# Nanobody edits against a mechanosensitive channel protein

The target is a mechanosensitive ion channel family protein from Planctomycetota, possibly a single domain of it.

Target sequence: MKQEEIINLVQQKLDMHQPKDYRLDVEPRSVRQEQDWWFVGVKPSTAGIRRYSYYDVMAQVSREIEDQCGVNITLVPPPSGVRRKD

Starting nanobody, numbered sequentially along the chain: QVQLQESGGGLVQAGGSLRLSCAASGSVSIILLAGWYRQAPGKEREFVAGIKLAGNTDYADSVKGRFTISRDNAKNTVYLQMNSLKPEDTAVYYCAVALEFTETGNLRSESAYNYWGQGTQVTVSS

Predicted structure:
Amino acid sequence: MKQEEIINLVQQKLDMHQPKDYRLDVEPRSVRQEQDWWFVGVKPSTAGIRRYSYYDVMAQVSREIEDQCGVNITLVPPPSGVRRKD
Amino acid sequence: QVQLQESGGGLVQAGGSLRLSCAASGSVSIILLAGWYRQAPGKEREFVAGIKLAGNTDYADSVKGRFTISRDNAKNTVYLQMNSLKPEDTAVYYCAVALEFTETGNLRSESAYNYWGQGTQVTVSS
């Protein structure tokens, strides 16, 4: 699978579980693969949203993608501030 | 709008081979799951083979080792290679795909798929 396909897949599933007052979007620069496992950063559209407020959405999206597509994936919050290296 | 076009069915002698194709066209982004089902006269439709986006496969016991499911994502096409065909394999074969997330990723569950083809006849003569 290519990184672009993972981004589109995750965003599609996120769009099925979007919060009421803000959006969750994939951060393309935070996507990485370790062997057969994908890690995908997810960022809220609005500043000041606490990370624990959307952890359940990220966990649910991860589980559904694994169950429904067989893709090994974990959605993660991005690093504090700007991503330093990847 | 999505259309599935099945092809490759026909009449073949026992021991022979056929390759079924299922091409998805229209508003298709990516096939999340694909499966082949079959229905013989007077019988219920049954699972034959399925494949997930990541390449995980599953097969009915009756076809394992003889049939191979595969996919070409660039062409949005799913294949079923059928070798060592037997008269018992005679049926209408249906392609099924999930192009959107559904209730389940269980390849054997018909509710996992949101589009179905019209079927193609496979007849295996003695």
């Amino acid at each position: 699978m290519k990184q672009e396909e993972i981004i589109n897949l995750v965003q599609q599933k996120l769009d099925m579980h979007q919060p009421k007052d803000y959006r969750l979007d994939v951060e393309p620069r935070s996507v990485r693969q370790e062997q057969d496992w994908w890690f995908v950063g997810v960022k809220p559209s609005t500043a000041g949203i606490r990370r624990y407020s959307y952890y359940d959405v990220m966990a649910q999206v991860s589980r559904e993608i694994e169950d429904q597509c067989g893709v090994n994936i974990t959605l993660v919050p991005p690093p504090s501030g700007v991503r330093r290296k990847d | 709008q999505v259309q599935l076009q099945e092809s490759g069915g026909g009449l073949v002698q026992a021991g022979g081979s056929l390759r079924l194709s299922c091409a998805a066209s229209g508003s298709v982004s990516i096939i999340l799951l694909a499966g082949w089902y079959r229905q013989a006269p007077g019988k219920e439709r049954e699972f034959v083979a399925g494949i997930k986006l990541a390449g995980n496969t599953d097969y009915a016991d009756s076809v394992k080792g003889r049939f191979t499911i595969s996919r070409d994502n660039a062409k949005n096409t799913v294949y079923l290679q059928m070798n060592s065909l037997k008269p018992e394999d005679t049926a209408v074969y249906y392609c099924a795909v999930a192009l959107e997330f559904t209730e389940t990723g269980n390849l054997r569950s018909e509710s996992a798929y949101n589009y179905w083809g019209q079927g193609t006849q496979v007849t295996v003569s003695s």

All structures and binding effects described here are computed predictions, not measurements.

## CDR1 and CDR2

The first step combines L32V in the binder's CDR1 with G105A in CDR3. The starting design cannot be placed reliably on the target, so neither old residue has assignable contacts. All told, the variant is predicted to bind more weakly. Its placement is also uncertain, leaving no structural explanation, and both edits are dropped.

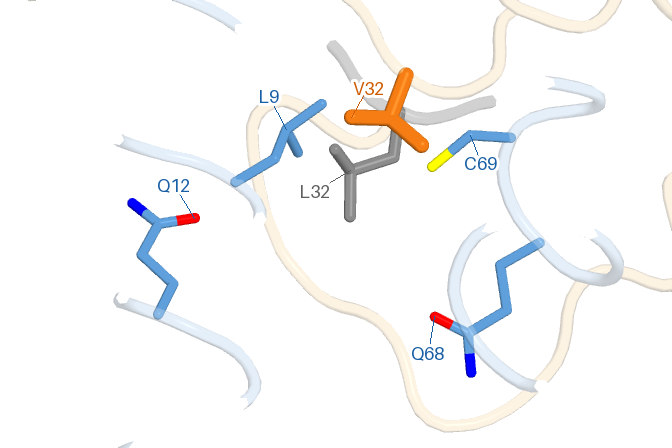
L32V near target Leu9, Gln12, Gln68 and Cys69, with the old side chain gray, the new one orange and target residues blue. The close-ups each come from a single predicted structure, whose polar contacts are dashed; the text goes by what most predictions agree on, which may be fewer bonds.

Next, I30S replaces a CDR1 isoleucine, likewise without known contacts. Relative to the parent sequence, the best design so far, it is predicted to favor complex formation. A defined pose emerges, with Ser30 grazing target Glu5. A small polar group plausibly suits this acidic neighbor better than a hydrocarbon does. The edit is kept.

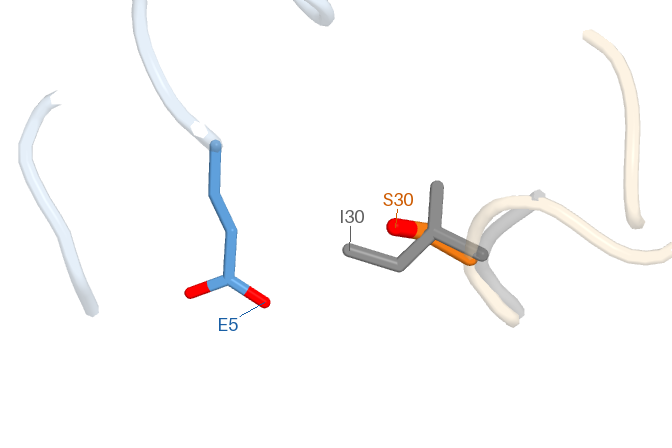
I30S beside target Glu5.

L32K and L53M follow. Binder Leu32 rests against target Leu9 and Cys69, while Leu53 in CDR2 touches both of these and Met1. In a word, the prediction is better. Lys32 and Met53 retain those contacts, and Met53 adds a backbone-to-backbone hydrogen bond with Cys69. Flexible methionine may let the loop settle closer, though neither edit is isolated. Both carry forward.

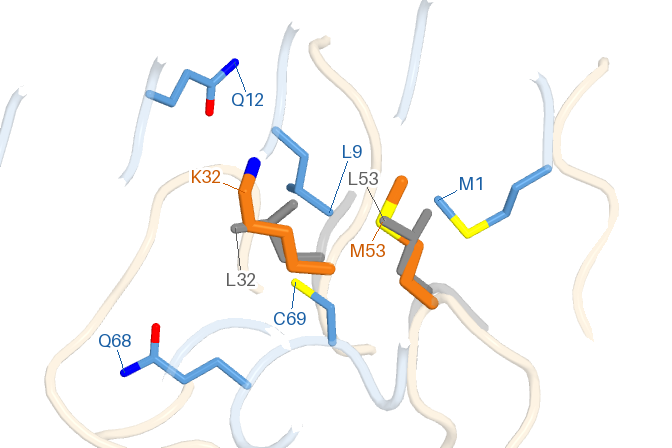
L53M and L32K with target Met1, Leu9, Gln12, Gln68 and Cys69.

## Around target Asp67 and Gln68

The next step pairs K52N with T104S. Binder Lys52 in CDR2 hydrogen-bonds to the backbone of target Asp67 and lies against Cys69, while Thr104 in CDR3 brushes Asp67 and Gln68. Predicted binding is sharply diminished by the pair, which is discarded. No reliable pose remains. Asparagine may be too short to replace lysine's bond, but this step cannot separate the edits.

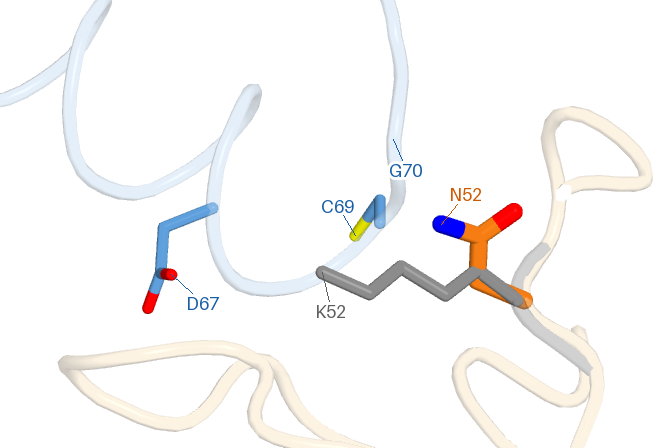
K52N overlaid on the parent's pose, with target Asp67, Cys69 and Gly70.

F101Y and T102S alter adjacent CDR3 residues. Binder Phe101 nestles among target Leu9, Gln12, Lys13, Met16, Ile65, Gln68 and Cys69, and the backbone of Thr102 hydrogen-bonds to Gln68. This variant is expected to bind much worse and is set aside. Its position on the target becomes uncertain. Tyrosine's hydroxyl may fit poorly in a partly hydrophobic site, or serine may loosen the loop.

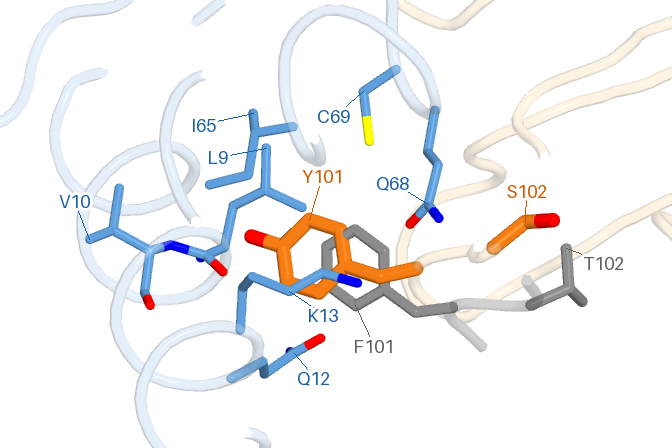
F101Y and T102S overlaid on the parent's pose, with target Leu9, Val10, Gln12, Lys13, Ile65, Gln68 and Cys69.

G105T adds a side chain to a CDR3 glycine whose backbone hydrogen-bonds to target Asp67. Modelled binding worsens greatly, so the parent sequence stands. The variant has no dependable placement, suggesting that a branched side chain crowds the target or strains the loop here.

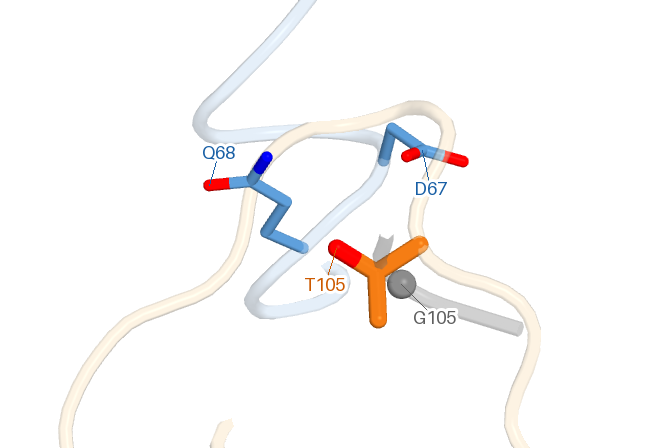
G105T overlaid on the parent's pose, with target Asp67 and Gln68.

L33R in CDR1 then accompanies T104S. Binder Leu33 only skims target Gln68, and Thr104 lightly meets Asp67 and Gln68. Overall, the variant is predicted to bind more strongly. Arg33 lies along Gln68 and hydrogen-bonds to both its side chain and its backbone, while Ser104 keeps just a faint contact with Asp67. Arginine's reach and hydrogen-bond donors offer a likely explanation, although serine may contribute. Both edits are kept.

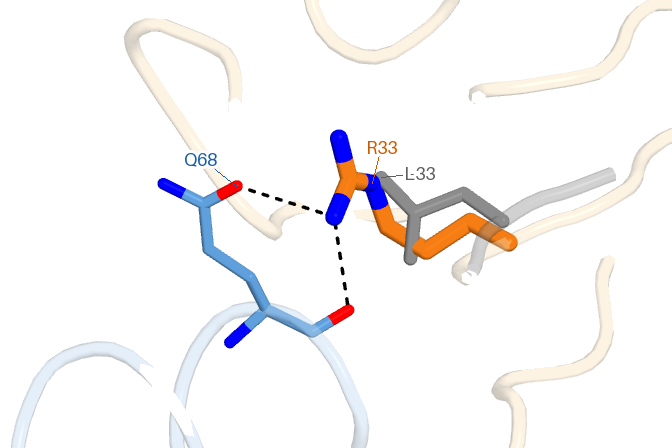
L33R beside target Gln68.

K52N now comes alone. In this parent sequence, binder Lys52 bonds to the target's Asp67 backbone and touches Cys69 and Gly70. The edit is predicted to strongly disfavor complex formation and is rejected. The pose again becomes unreliable, showing that K52N suffices for such a loss. Lysine's long, positively charged side chain probably suits the exposed backbone carbonyls near the end of this target helix.

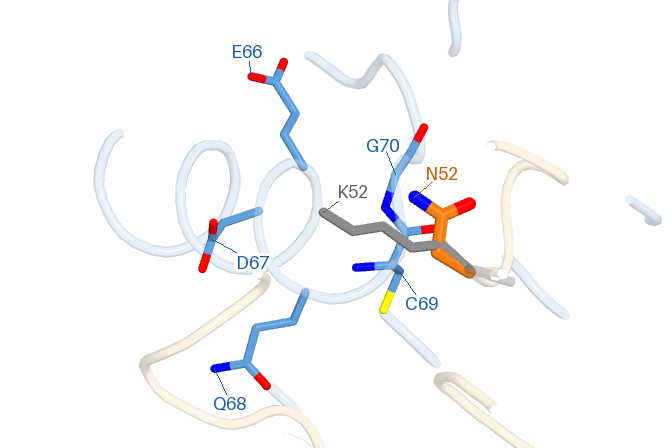
K52N overlaid on the parent's pose, with target Glu66, Asp67, Gln68, Cys69 and Gly70.

R33F replaces the binder arginine that contacts and hydrogen-bonds to target Gln68. The computed verdict, in a word, is worse. Phe33 still leans on Gln68 but cannot donate side-chain hydrogen bonds, which suggests that polar bonding matters more here than bulk. Arg33 stays.

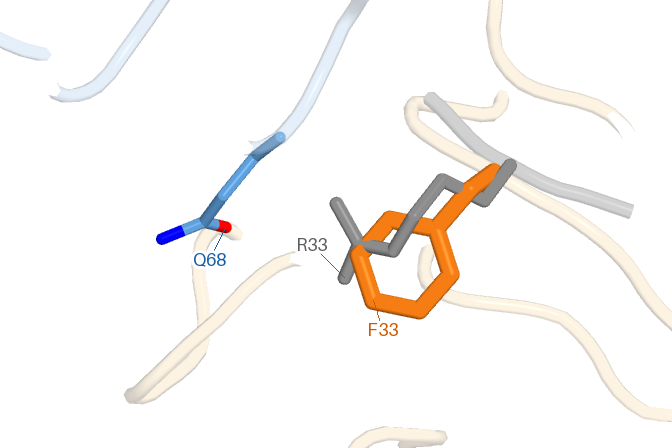
R33F beside target Gln68.

## The Leu9 patch and the CDR3 flank

K32L restores the original leucine, together with G105A. By now, binder Lys32 hydrogen-bonds to target Gln12 and touches Cys69, while the Gly105 backbone bonds to Asp67. Predicted binding is enhanced by this pair, and both edits carry forward.

Leu32 gives up the Gln12 bond and meets Leu9 as well as Cys69, while Ala105 trades the Asp67 bond for contact with Gln68. Elsewhere, binder Ser30 gains a hydrogen bond to target Glu5, which Met53 also reaches. Arg33 loses its close packing with Gln68 but keeps its bonds, and Phe101 leaves Met16 and Cys69. The binder may be settling into a better nonpolar fit, but neither edit can be credited alone. G105A also appeared in the unfavorable first step, so its accompanying edit or the background seems to matter.

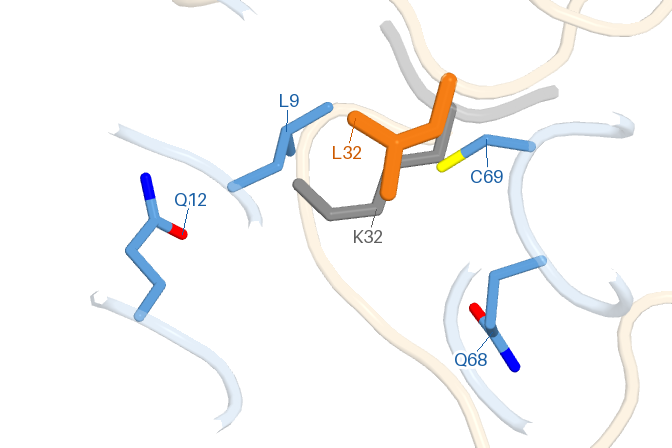
K32L with target Leu9, Gln12, Gln68 and Cys69.

L32Y and S104N come next. Binder Leu32 covers target Leu9 and Cys69, and Ser104 now just grazes Gln68. This variant is expected to bind far worse and is dropped. Tyr32 keeps Cys69 and bonds to Gln12 but loses Leu9, while Asn104 finds no lasting partner. Binder Phe101 gains contact with target Glu64 and Cys69, but Ser30 loses its Glu5 bond and Met53 leaves Glu5 and Leu9. The larger ring may push the binder off the target's first helix, though asparagine could share responsibility.

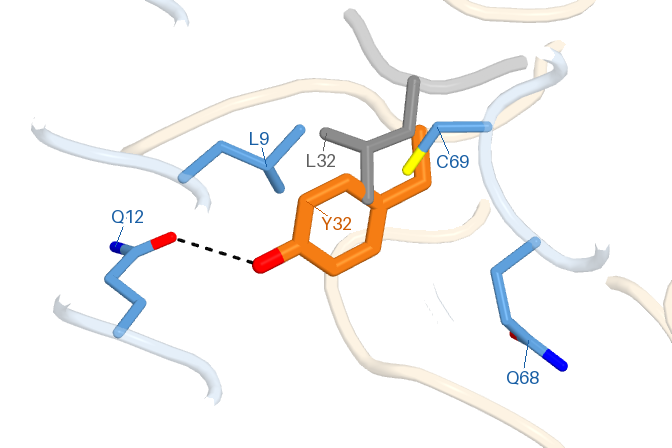
L32Y with target Leu9, Gln12, Gln68 and Cys69.

## CDR3 between the target helices

F101V is paired with A105H. Binder Phe101 bridges target Leu9 and Lys13 on one helix and Ile65 and Gln68 on another, while Ala105 sits against Gln68. Modelled binding worsens sharply, and the pair is discarded. No trustworthy pose results. Valine may be too small to span the helices, and histidine may crowd Gln68.

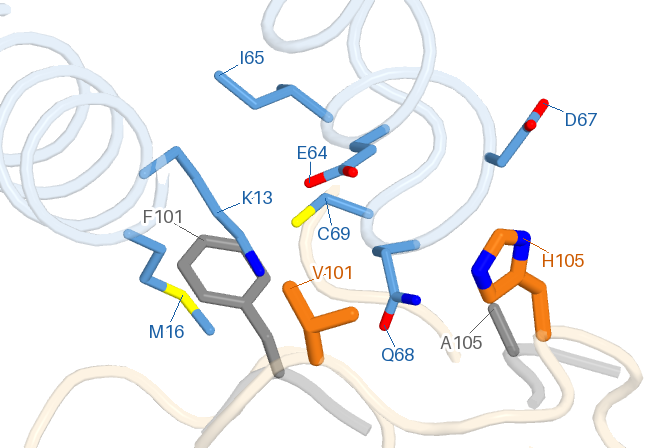
F101V and A105H with target Lys13, Met16, Glu64, Ile65, Asp67, Gln68 and Cys69.

F101R and A105S replace the same bridging ring and the methyl group beside target Gln68. All told, the variant is predicted to bind far more weakly and is not kept. Its placement is unresolved. Arginine would bring positive charge next to target Lys13 and the hydrophobic Leu9 and Ile65, a plausible mismatch, while serine's share is unknown.

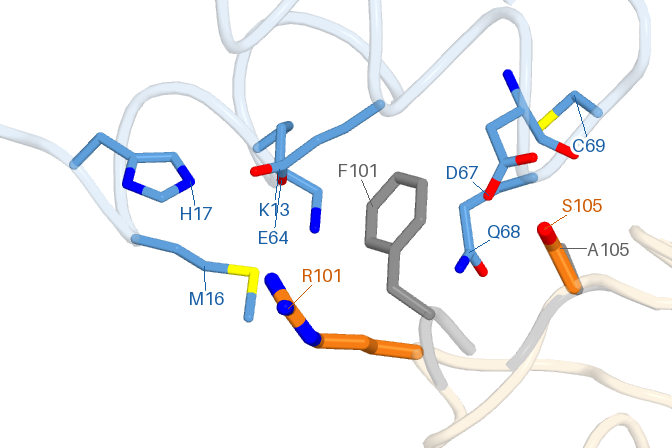
F101R and A105S overlaid on the parent's pose, with target Lys13, Met16, His17, Glu64, Asp67, Gln68 and Cys69.

F101L and A105M put nonpolar side chains at those two contact points. Relative to the parent sequence, they are predicted to heavily disfavor complex formation, and both are dropped. Again the binder cannot be placed with confidence. Leucine may lack the necessary flat surface, or methionine may be too long for position 105.

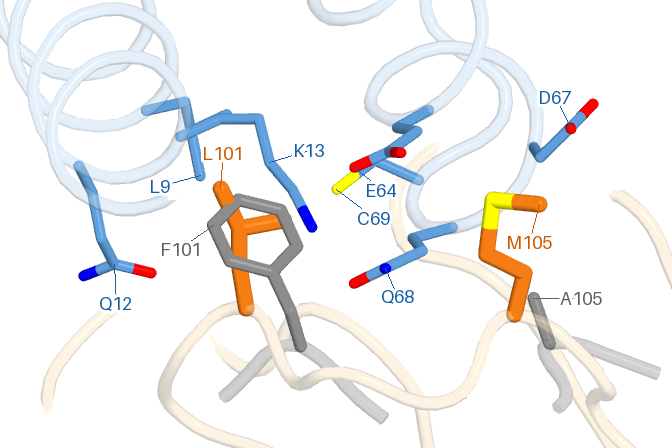
F101L and A105M with target Leu9, Gln12, Lys13, Glu64, Asp67, Gln68 and Cys69.

## The Glu5 edge and CDR3

S30G and T102N alter two hydrogen-bonding residues: binder Ser30 bonds to target Glu5, and the Thr102 backbone to Gln68. In short, the prediction is much worse, and the parent sequence stands. Asn102 preserves the backbone bond, but Gly30 has no persistent contact. Binder Met53 also loses target Glu5, while Phe101 regains Met16 and Cys69. Removing the serine hydroxyl may release this edge of the interface, although an effect of asparagine cannot be excluded.

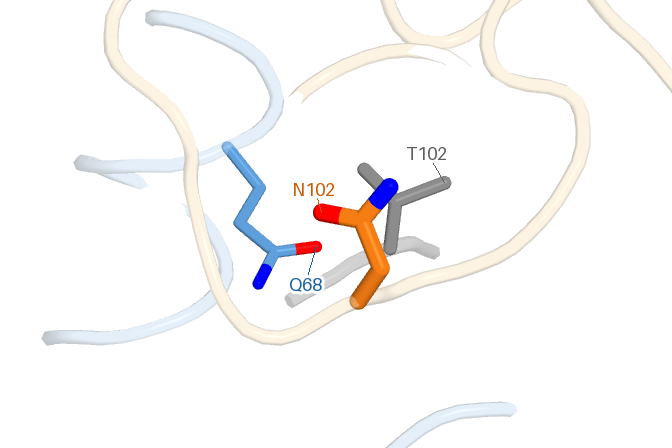
T102N beside target Gln68.

S30D and F101A replace the binder serine bonded to target Glu5 and the ring lying across Leu9, Lys13, Ile65 and Gln68. Computed binding is greatly diminished, and neither edit is kept. No clear pose survives. Aspartate could repel Glu5, and alanine would leave the space between the helices largely empty.

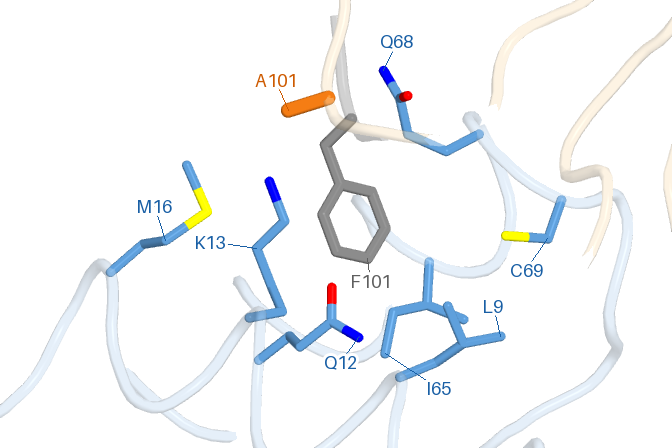
F101A overlaid on the parent's pose, with target Leu9, Gln12, Lys13, Met16, Ile65, Gln68 and Cys69.

## What the target wants

The best design comes from the K32L and G105A step and differs from the start by I30S, L33R, L53M, T104S and G105A. It is predicted to bind far better than the start, with moderate confidence in the modelled interface.

Final sequence: QVQLQESGGGLVQAGGSLRLSCAASGSVSSILRAGWYRQAPGKEREFVAGIKMAGNTDYADSVKGRFTISRDNAKNTVYLQMNSLKPEDTAVYYCAVALEFTESANLRSESAYNYWGQGTQVTVSS

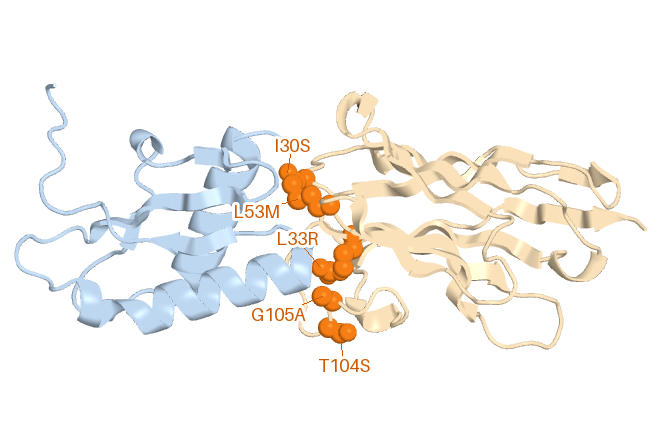
The final complex, with the target pale blue, the binder pale orange and side chains that differ from the start as orange spheres.

The predictions favor nonpolar cover around target Leu9, supplied by binder Leu32, Met53 and Phe101, with the phenylalanine also reaching Lys13, Ile65 and Gln68. Every variant lacking that residue fares far worse, although each carries a second edit.

Around target residues 67 to 71, they favor hydrogen bonding. Long, basic side chains at binder positions 52 and 33 engage the Asp67 backbone and Gln68, respectively. The backbones of binder Met53 and Ala54 bond to Cys69, and that of Thr102 to Gln68, while Ala54 also touches Gly70 and Val71. At the edges, small residues are preferred: serine at binder position 30 for target Glu5, and alanine or glycine at 105.

The clearest edits to avoid, each tested alone, are K52N, G105T and R33F. Paired edits also argue, less firmly, against tyrosine at 32 and glycine or aspartate at 30.